Side-chain replacements in a minibinder against a YceI-like protein

The site on the target, a lipid/polyisoprenoid-binding YceI-like domain-containing protein from unclassified candidate division NC10, posed a problem of mixed chemistry. A binder had to cover loops rich in phenylalanine while also meeting a helical surface where nonpolar and charged side chains lie together. Every structure and outcome described here was computed, with nothing measured in the laboratory.

Target sequence: MVVFGFAEAGGACELPPLPETAKPRATYRLDETKSVVRFDAKAFMHDFTGKTFKLLGSIRVGDLDRLPDVEACVTIDAASLETGIATRDGIMRDDHLETAKFPTIDFVLKKVEAVSRQSGGWDFTARGNLSLHGVSREIIFPVRAHQAGDIVRLAAEVPLKMTDYRIRIPTFLFFTVEDRVVVRFDVTAKRAQ

Starting binder, 63 residues: SEAFFRAVVEAIAPVLQELLRNPRGGRGRFDRMWRSLYMLFYEEEIRRIFREAAELVRERRRR

Computed backbone of the complex, before any changes:
Amino acid sequence: MVVFGFAEAGGACELPPLPETAKPRATYRLDETKSVVRFDAKAFMHDFTGKTFKLLGSIRVGDLDRLPDVEACVTIDAASLETGIATRDGIMRDDHLETAKFPTIDFVLKKVEAVSRQSGGWDFTARGNLSLHGVSREIIFPVRAHQAGDIVRLAAEVPLKMTDYRIRIPTFLFFTVEDRVVVRFDVTAKRAQ
Amino acid sequence: SEAFFRAVVEAIAPVLQELLRNPRGGRGRFDRMWRSLYMLFYEEEIRRIFREAAELVRERRRR
């Protein structure tokens, strides 16, 4: 039995229990001490970057030679995003992300496609549901993965539009933040079982 | 550029004047403006913007 994407939007990352008769699976957990999620935003005259280290996630793989047989989810503490200016971070939390109402950003992997082996790892396309600011949408993005022993590192860039998630865009006169934001993740997962 | 910076100062001055004349009624507009500036400018630029807007309001106080 294969179940992808069972975690609900706004909930903590949780993979389903395996049936007793299921094949053994390797589980990897994200290591928040070696993982980061960033976003790059462009304002009219200035760019700024947000980042967080407060993420939880699990990856469960049935057969390393058959990467499409993979389950994964990630939960990010939305209030933990920082841009280097405390006042801006507070305004972002309250006026734009509304983190009191939407405390988590959640991704649930649904499918892995276009797997290509590379030296020391894999390139593939991830398809899954992103829940952000109370809006859930399917996103599709390329991932580069590298494995060294019990460690898997994953990197990706995901362009998003804030308006697709009903996030209010900061504006004053003709000064504005661009709607398109690039999210970058560089995450490390460690074998747990 | 300085031209864009001056445009911001000119736009802020009336908001600041309204706040001074009617602190309760002007606070909402001022807060929305102030918070937008923090999403759009560096902190040192915001300080300069408010300093120059305050100077402009003082110069125009006789109106």

Each mutant was made from the incumbent, the best design up to that point, and compared with it. The starting binder was the first incumbent.

The first mutant was Leu40Ala/Tyr42Phe. Leu40, in the binder's second helix, had packed against target Thr171, Phe172, Phe175 and Thr176, and Tyr42, in the following loop, against target His46. The mutant was a far poorer predicted binder and had no reliable bound model. Alanine probably left a gap against the target loop, although the loss of the tyrosine hydroxyl was not tested separately.

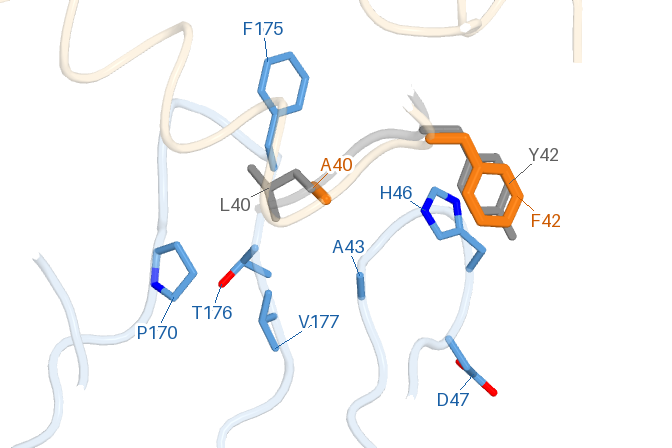
Leu40Ala/Tyr42Phe near target His46, Pro170, Phe175 and Thr176, with old side chains gray, new ones orange and target residues blue. Here and below, any dashes link polar atoms that lie close in one sampled model; the description keeps to bonds found in a majority of the models.

Ser1Val/Tyr42His changed the N-terminal residue, which only grazed target Met45, and the tyrosine beside target His46. Predicted binding was essentially unchanged, and the incumbent stayed. Val1 remained marginal, His42 packed against target His46 and hydrogen-bonded to it, and binder Phe5 reached target Met45. The added contacts brought no net benefit.

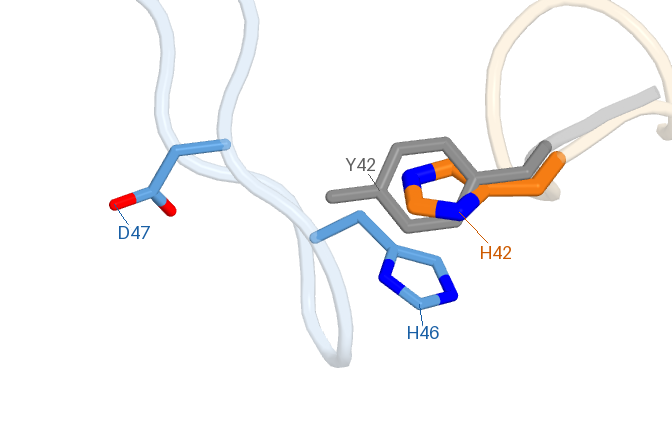
Tyr42His beside target His46 and Asp47.

In Phe4Val/Ala11Ser/Met39Pro/Glu43Asp, the first two replacements fell in the first helix, where Phe4 had touched target Phe44, Phe174 and Phe175, and Ala11 target Phe172 and Leu173. Met39, in the second helix, had lain against target Arg88, Ile91, His96 and Pro170, while Glu43, in the third, had no steady partner. The mutant underperformed badly in silico, and its placement was uncertain. Proline was a plausible cause, since it removes a long packing side chain and disrupts helical hydrogen bonding, but the other replacements may have contributed.

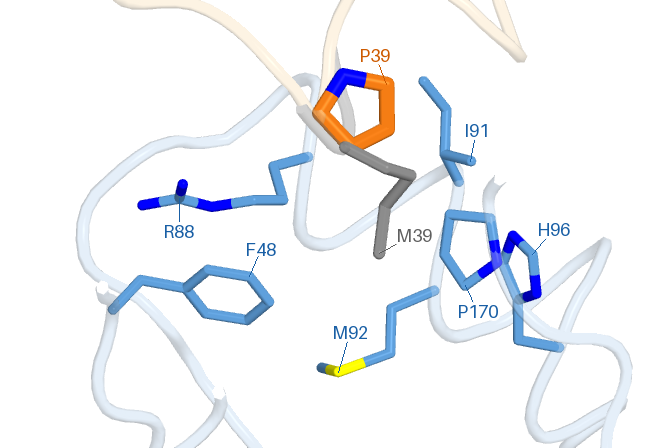
Met39Pro among target Arg88, Ile91, Met92, His96 and Pro170.

Phe4Tyr/Leu40Tyr put tyrosine at two positions that had both contacted target Phe175. The result was a much poorer predicted binder with no dependable complex. A large ring may not have fitted the space Leu40 occupied, though this pair could not establish that.

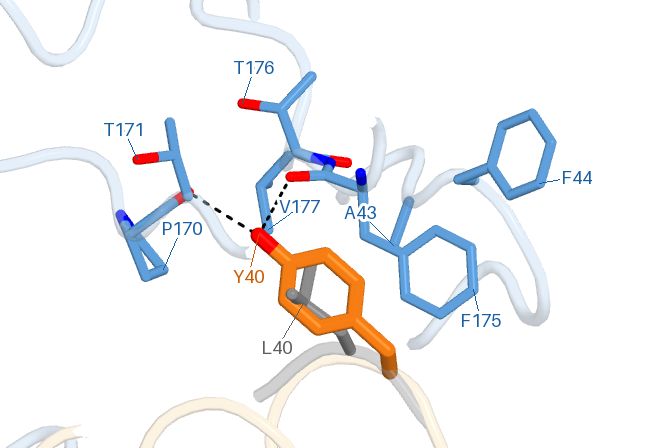
Leu40Tyr near target Pro170, Thr171, Phe175 and Thr176.

Phe4Tyr/Arg35Gln combined the same replacement at the target's aromatic cluster with one in the second helix, where Arg35 had packed against target Ile91 and formed a salt bridge with target Asp95. It fell far below the incumbent in silico and could not be placed with confidence. Lost charge pairing was one possible explanation.

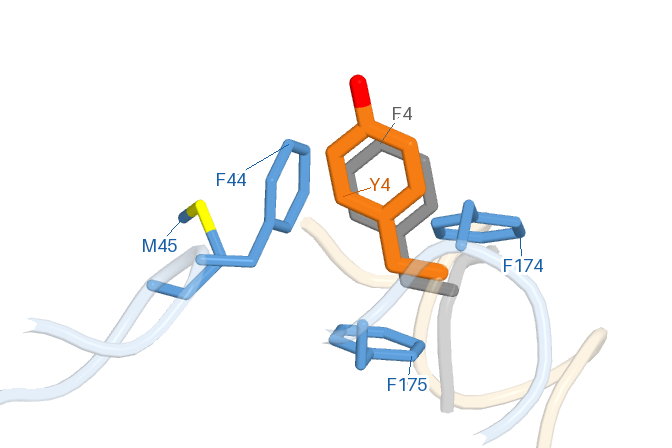
Phe4Tyr beside target Phe44, Met45, Phe174 and Phe175.

Arg35Gln was then made alone, changing only the partner of target Ile91 and Asp95. This too was a far poorer predicted binder without a reliable bound model, so the arginine replacement could account for the preceding result by itself. Glutamine can form hydrogen bonds, but it is shorter and neutral, which suggested that the acidic patch called for a long, positively charged side chain.

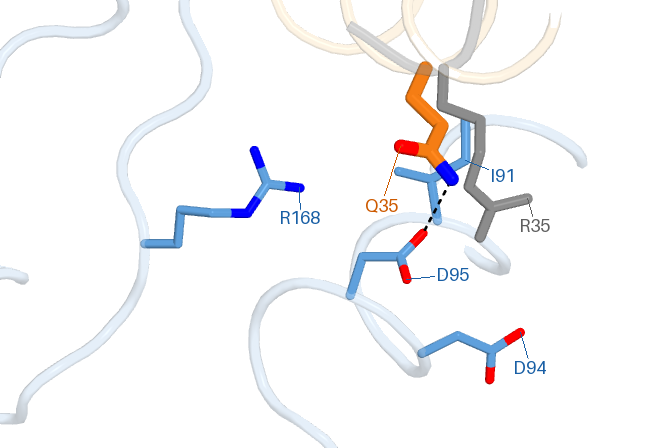
Arg35Gln near target Ile91, Asp94, Asp95 and Arg168.

Phe41Ser replaced a binder loop residue that had packed against target Phe175. The mutant underperformed in silico, plainly though less severely than Arg35Gln, and its position on the target was uncertain. A small polar side chain presumably could not supply the nonpolar cover that the ring had provided.

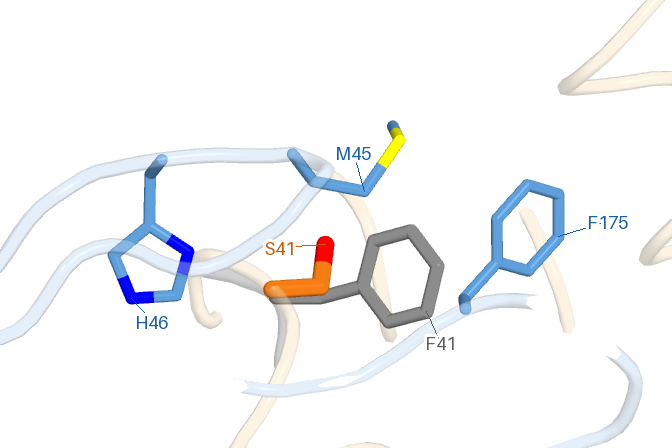
Phe41Ser near target Met45, His46 and Phe175.

Tyr38Glu/Tyr42Thr exchanged two tyrosines, one in the second helix against target Thr87 and Ile91, the other against target His46. It was a poorer predicted binder. Glu38 kept the contact with target Ile91 but lost Thr87, and Thr42 still touched target His46. Reduced packing or a carboxylate beside a nonpolar surface may have been responsible. None of the mutants so far had been retained.

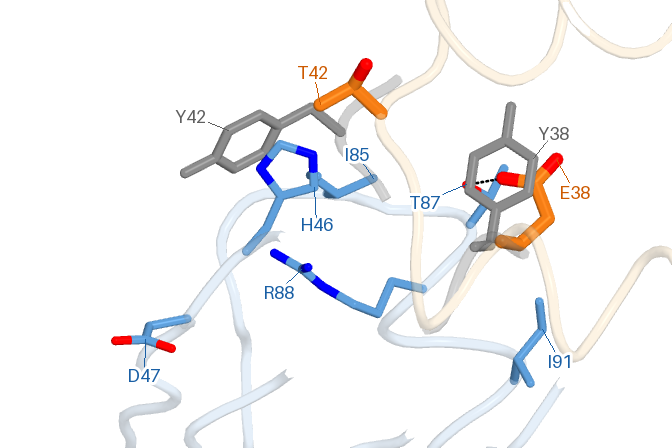
Tyr38Glu/Tyr42Thr near target His46, Ile85, Thr87 and Ile91.

Tyr42Leu changed only the loop residue resting on target His46. It outperformed the starting binder in silico and became the incumbent. Leu42 kept that contact, while binder Phe5 gained target Met45 and binder Leu40 gained target Pro170. An aromatic ring was evidently unnecessary here, and a medium-sized nonpolar side chain may have let neighboring residues settle more closely.

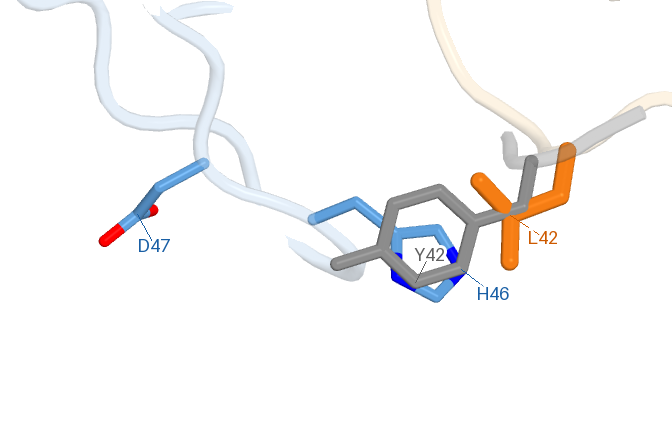
Tyr42Leu beside target His46 and Asp47.

Phe4Leu/Ala11Met/Arg35Val/Leu37Trp altered both of the first two helices. Phe4 had met the target's phenylalanine cluster, Ala11 target Phe172 and Leu173, Arg35 target Ile91 and Asp95, and Leu37 target Phe172. The mutant was a far poorer predicted binder and gave no trustworthy complex. Removal of the Arg35 charge was again a likely factor, and two larger side chains may also have crowded target Phe172.

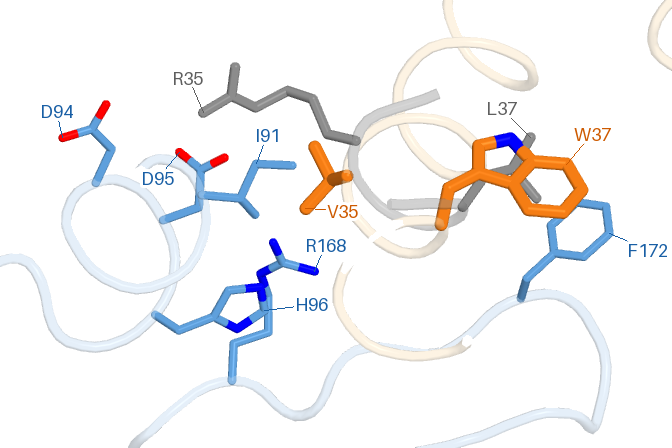
Arg35Val/Leu37Trp near target Ile91, Asp94, Asp95 and Phe172.

In Phe5Tyr/Leu37Ile/Phe41Tyr/Glu45Arg, the original Phe5 had touched target Met45, Leu37 target Phe172, and Phe41 target Met45 and Phe175. Glu45, in the third helix, had packed against target His46 and hydrogen-bonded to it. A large drop in predicted binding followed, with no reliable placement. Reversing the charge probably sacrificed that hydrogen bond, but the effect could not be separated from the added hydroxyls or the altered branching at position 37.

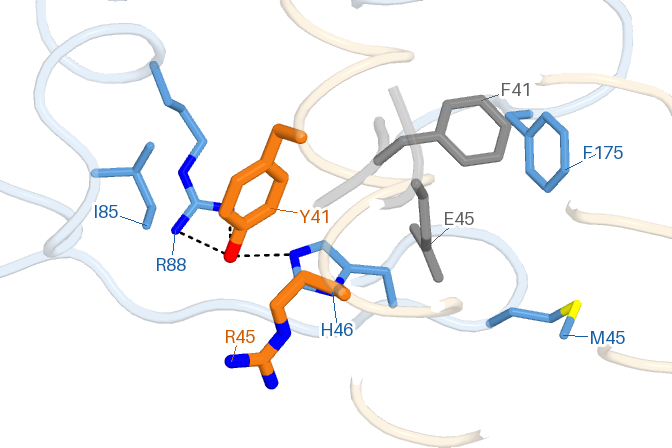
Phe41Tyr/Glu45Arg near target Met45, His46, Arg88 and Phe175.

Ser1Met/Arg35Leu/Tyr38Trp/Leu42Ser replaced the serine skimming target Met45, the arginine paired with target Asp95, the tyrosine on target Thr87 and Ile91, and the leucine on target His46. It underperformed the incumbent by a wide margin in silico, and no convincing complex emerged. The individual effects were unresolved, but the result fitted the pattern that every mutant lacking Arg35 fared much worse.

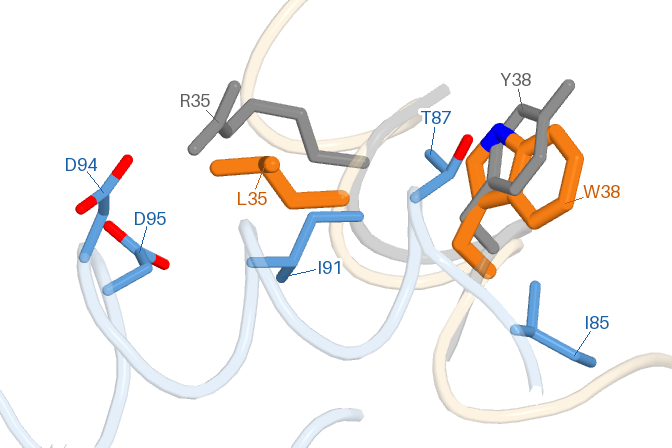
Tyr38Trp/Arg35Leu near target Thr87, Ile91, Asp94 and Asp95.

Phe4Tyr/Trp34Val changed the ring against target Phe44, Phe174 and Phe175, together with a second-helix tryptophan that only brushed target Thr87 and Ile91. This was a better predicted binder, and both replacements were carried forward. Tyr4 packed against target Phe44 and Phe175, and Val34 had no steady target contact. The contacts did not explain the gain. Tyrosine was, however, acceptable at position 4 in this background, which pointed to Leu40Tyr as the likelier liability in the earlier pair.

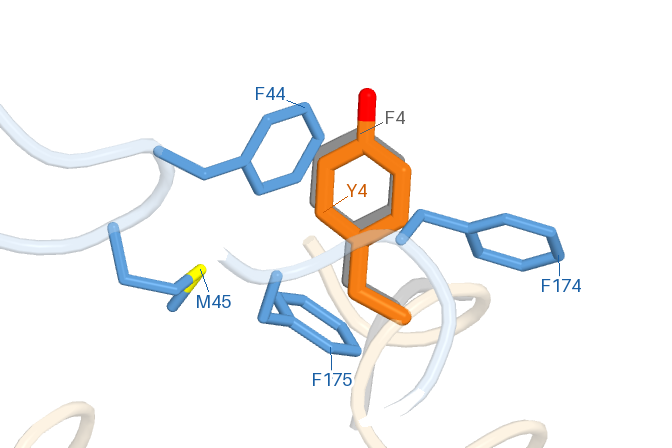
Phe4Tyr facing target Phe44, Met45, Phe174 and Phe175.

Arg6Glu/Leu42Asp replaced a first-helix arginine with no steady target contact and the leucine against target His46. The mutant underperformed in silico and was dropped. Glu6 found no partner, and Asp42 only grazed target His46 and Ile85. Binder Glu43 picked up target Ile85, but Leu40 lost target Pro170. A short, charged side chain probably packed less well at position 42, although the charge reversal at position 6 could also have mattered.

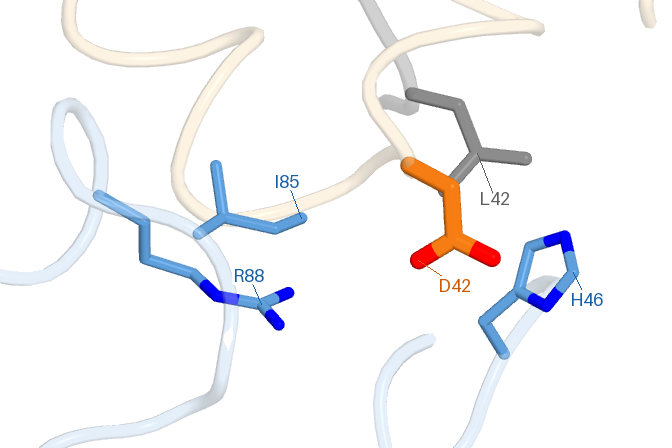
Leu42Asp near target His46, Ile85 and Arg88.

Val8Ala/Tyr38His/Glu44Asp/Arg48Ala involved the first-helix valine on target Phe175, the tyrosine on target Thr87 and Ile91, and two third-helix residues without steady target contacts. It outperformed the incumbent in silico and took its place. Ala8 and His38 kept their predecessors' partners, and Asp44 and Ala48 stayed out of the interface. Binder Ala7 gained target Phe174, while Phe5 lost target Met45. The smaller residue at position 8 may have let the first helix shift toward the aromatic loop, but no replacement could be credited individually.

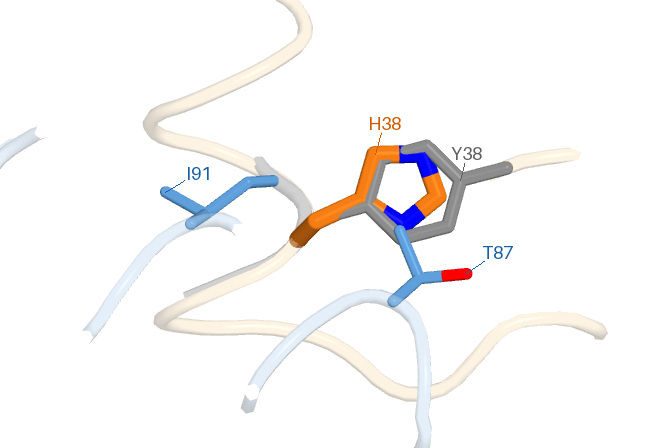
Tyr38His beside target Thr87 and Ile91.

Ala7Gly/Leu40Ile changed the alanine now touching target Phe174 and the leucine packed against target Pro170, Thr171, Phe172, Phe175 and Thr176. It was a much poorer predicted binder. Gly7 had no steady contact, Ile40 lost target Pro170 while keeping the rest, and binder Phe41 lost target Met45. Isoleucine matches leucine in size but branches closer to the backbone, so shape may have mattered, as may the missing methyl group at position 7.

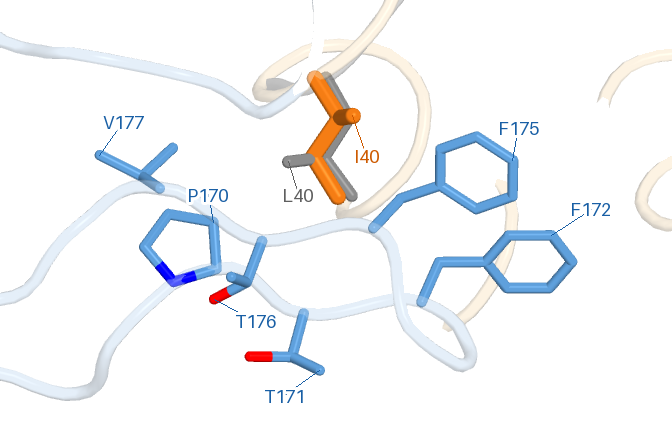
Leu40Ile against target Pro170, Thr171, Phe172, Phe175 and Thr176.

Ser36Leu/Met39Trp enlarged two second-helix residues. Ser36, initially hydrogen-bonded to the backbone of target Thr171, by now only skimmed Thr171 and Phe172, whereas Met39 lay among target Arg88, Ile91, Met92, His96 and Pro170. The mutant greatly underperformed in silico and lacked a dependable bound model. Crowding at either position was plausible, particularly where a rigid indole replaced flexible methionine.

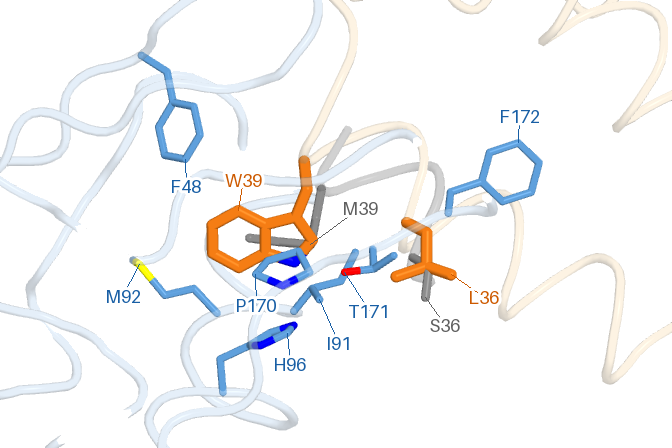
Ser36Leu/Met39Trp near target Ile91, Met92, His96, Pro170 and Thr171.

Ala11Gly/Glu43Pro replaced the alanine against target Phe172 and Leu173 and an unpartnered glutamate at the start of the third helix. The mutant was a better predicted binder and became the incumbent. Gly11 made only faint contact with target Phe172 and Leu173, Pro43 packed against target Ile85, and binder His38 gained a hydrogen bond to target Thr87. Proline is well tolerated at the beginning of a helix and may have steadied the turn while adding nonpolar contact, though its effect was not isolated.

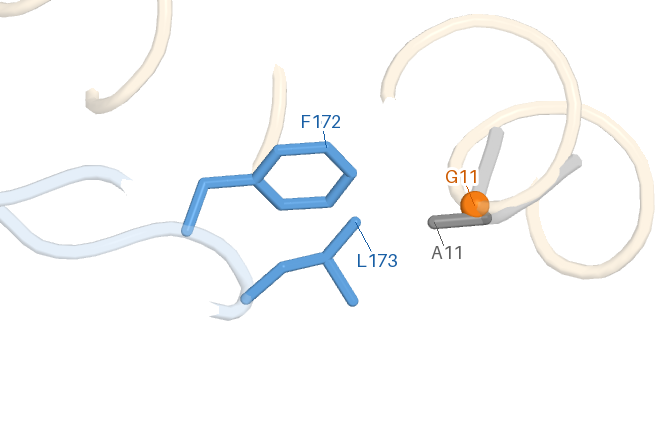
Ala11Gly beside target Phe172 and Leu173.

That mutant was the best design overall, a far better predicted binder than the start, with a confidently modelled interface. It carried Phe4Tyr/Val8Ala/Ala11Gly/Trp34Val/Tyr38His/Tyr42Leu/Glu43Pro/Glu44Asp/Arg48Ala.

Final binder: SEAYFRAAVEGIAPVLQELLRNPRGGRGRFDRMVRSLHMLFLPDEIRAIFREAAELVRERRRR

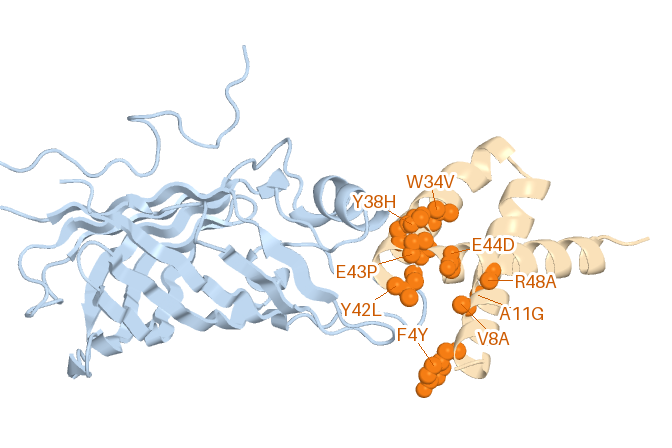
The final complex, with the target pale blue, the binder pale orange and side chains that differ from the start shown as orange spheres.

Taken together, the predictions favored nonpolar cover for the target's aromatic loops. Binder Leu40 lay along the target loop from Pro170 to Thr176, Phe41 met target Met45 and Phe175, and an aromatic residue at position 4 met target Phe44, Met45, Phe174 and Phe175. Binder Ile12, Met33 and Leu37 surrounded target Phe172, while small residues sufficed at positions 7, 8 and 11. On the target's helical surface, the predictions favored Arg35, which finally paired with both Asp94 and Asp95, and flexible Met39 against Ile91, Met92 and His96. At the rim, the best design set Leu42 and a hydrogen-bonding Glu45 against target His46, His38 against target Thr87, and Pro43 against target Ile85.

The clearest changes to avoid, each tested alone, were exchanging Arg35 for a neutral residue and Phe41 for a small polar one. Evidence from combined replacements also argued against altering the size or branching of Leu40, placing proline or tryptophan at position 39, and introducing acidic side chains at positions 38 or 42.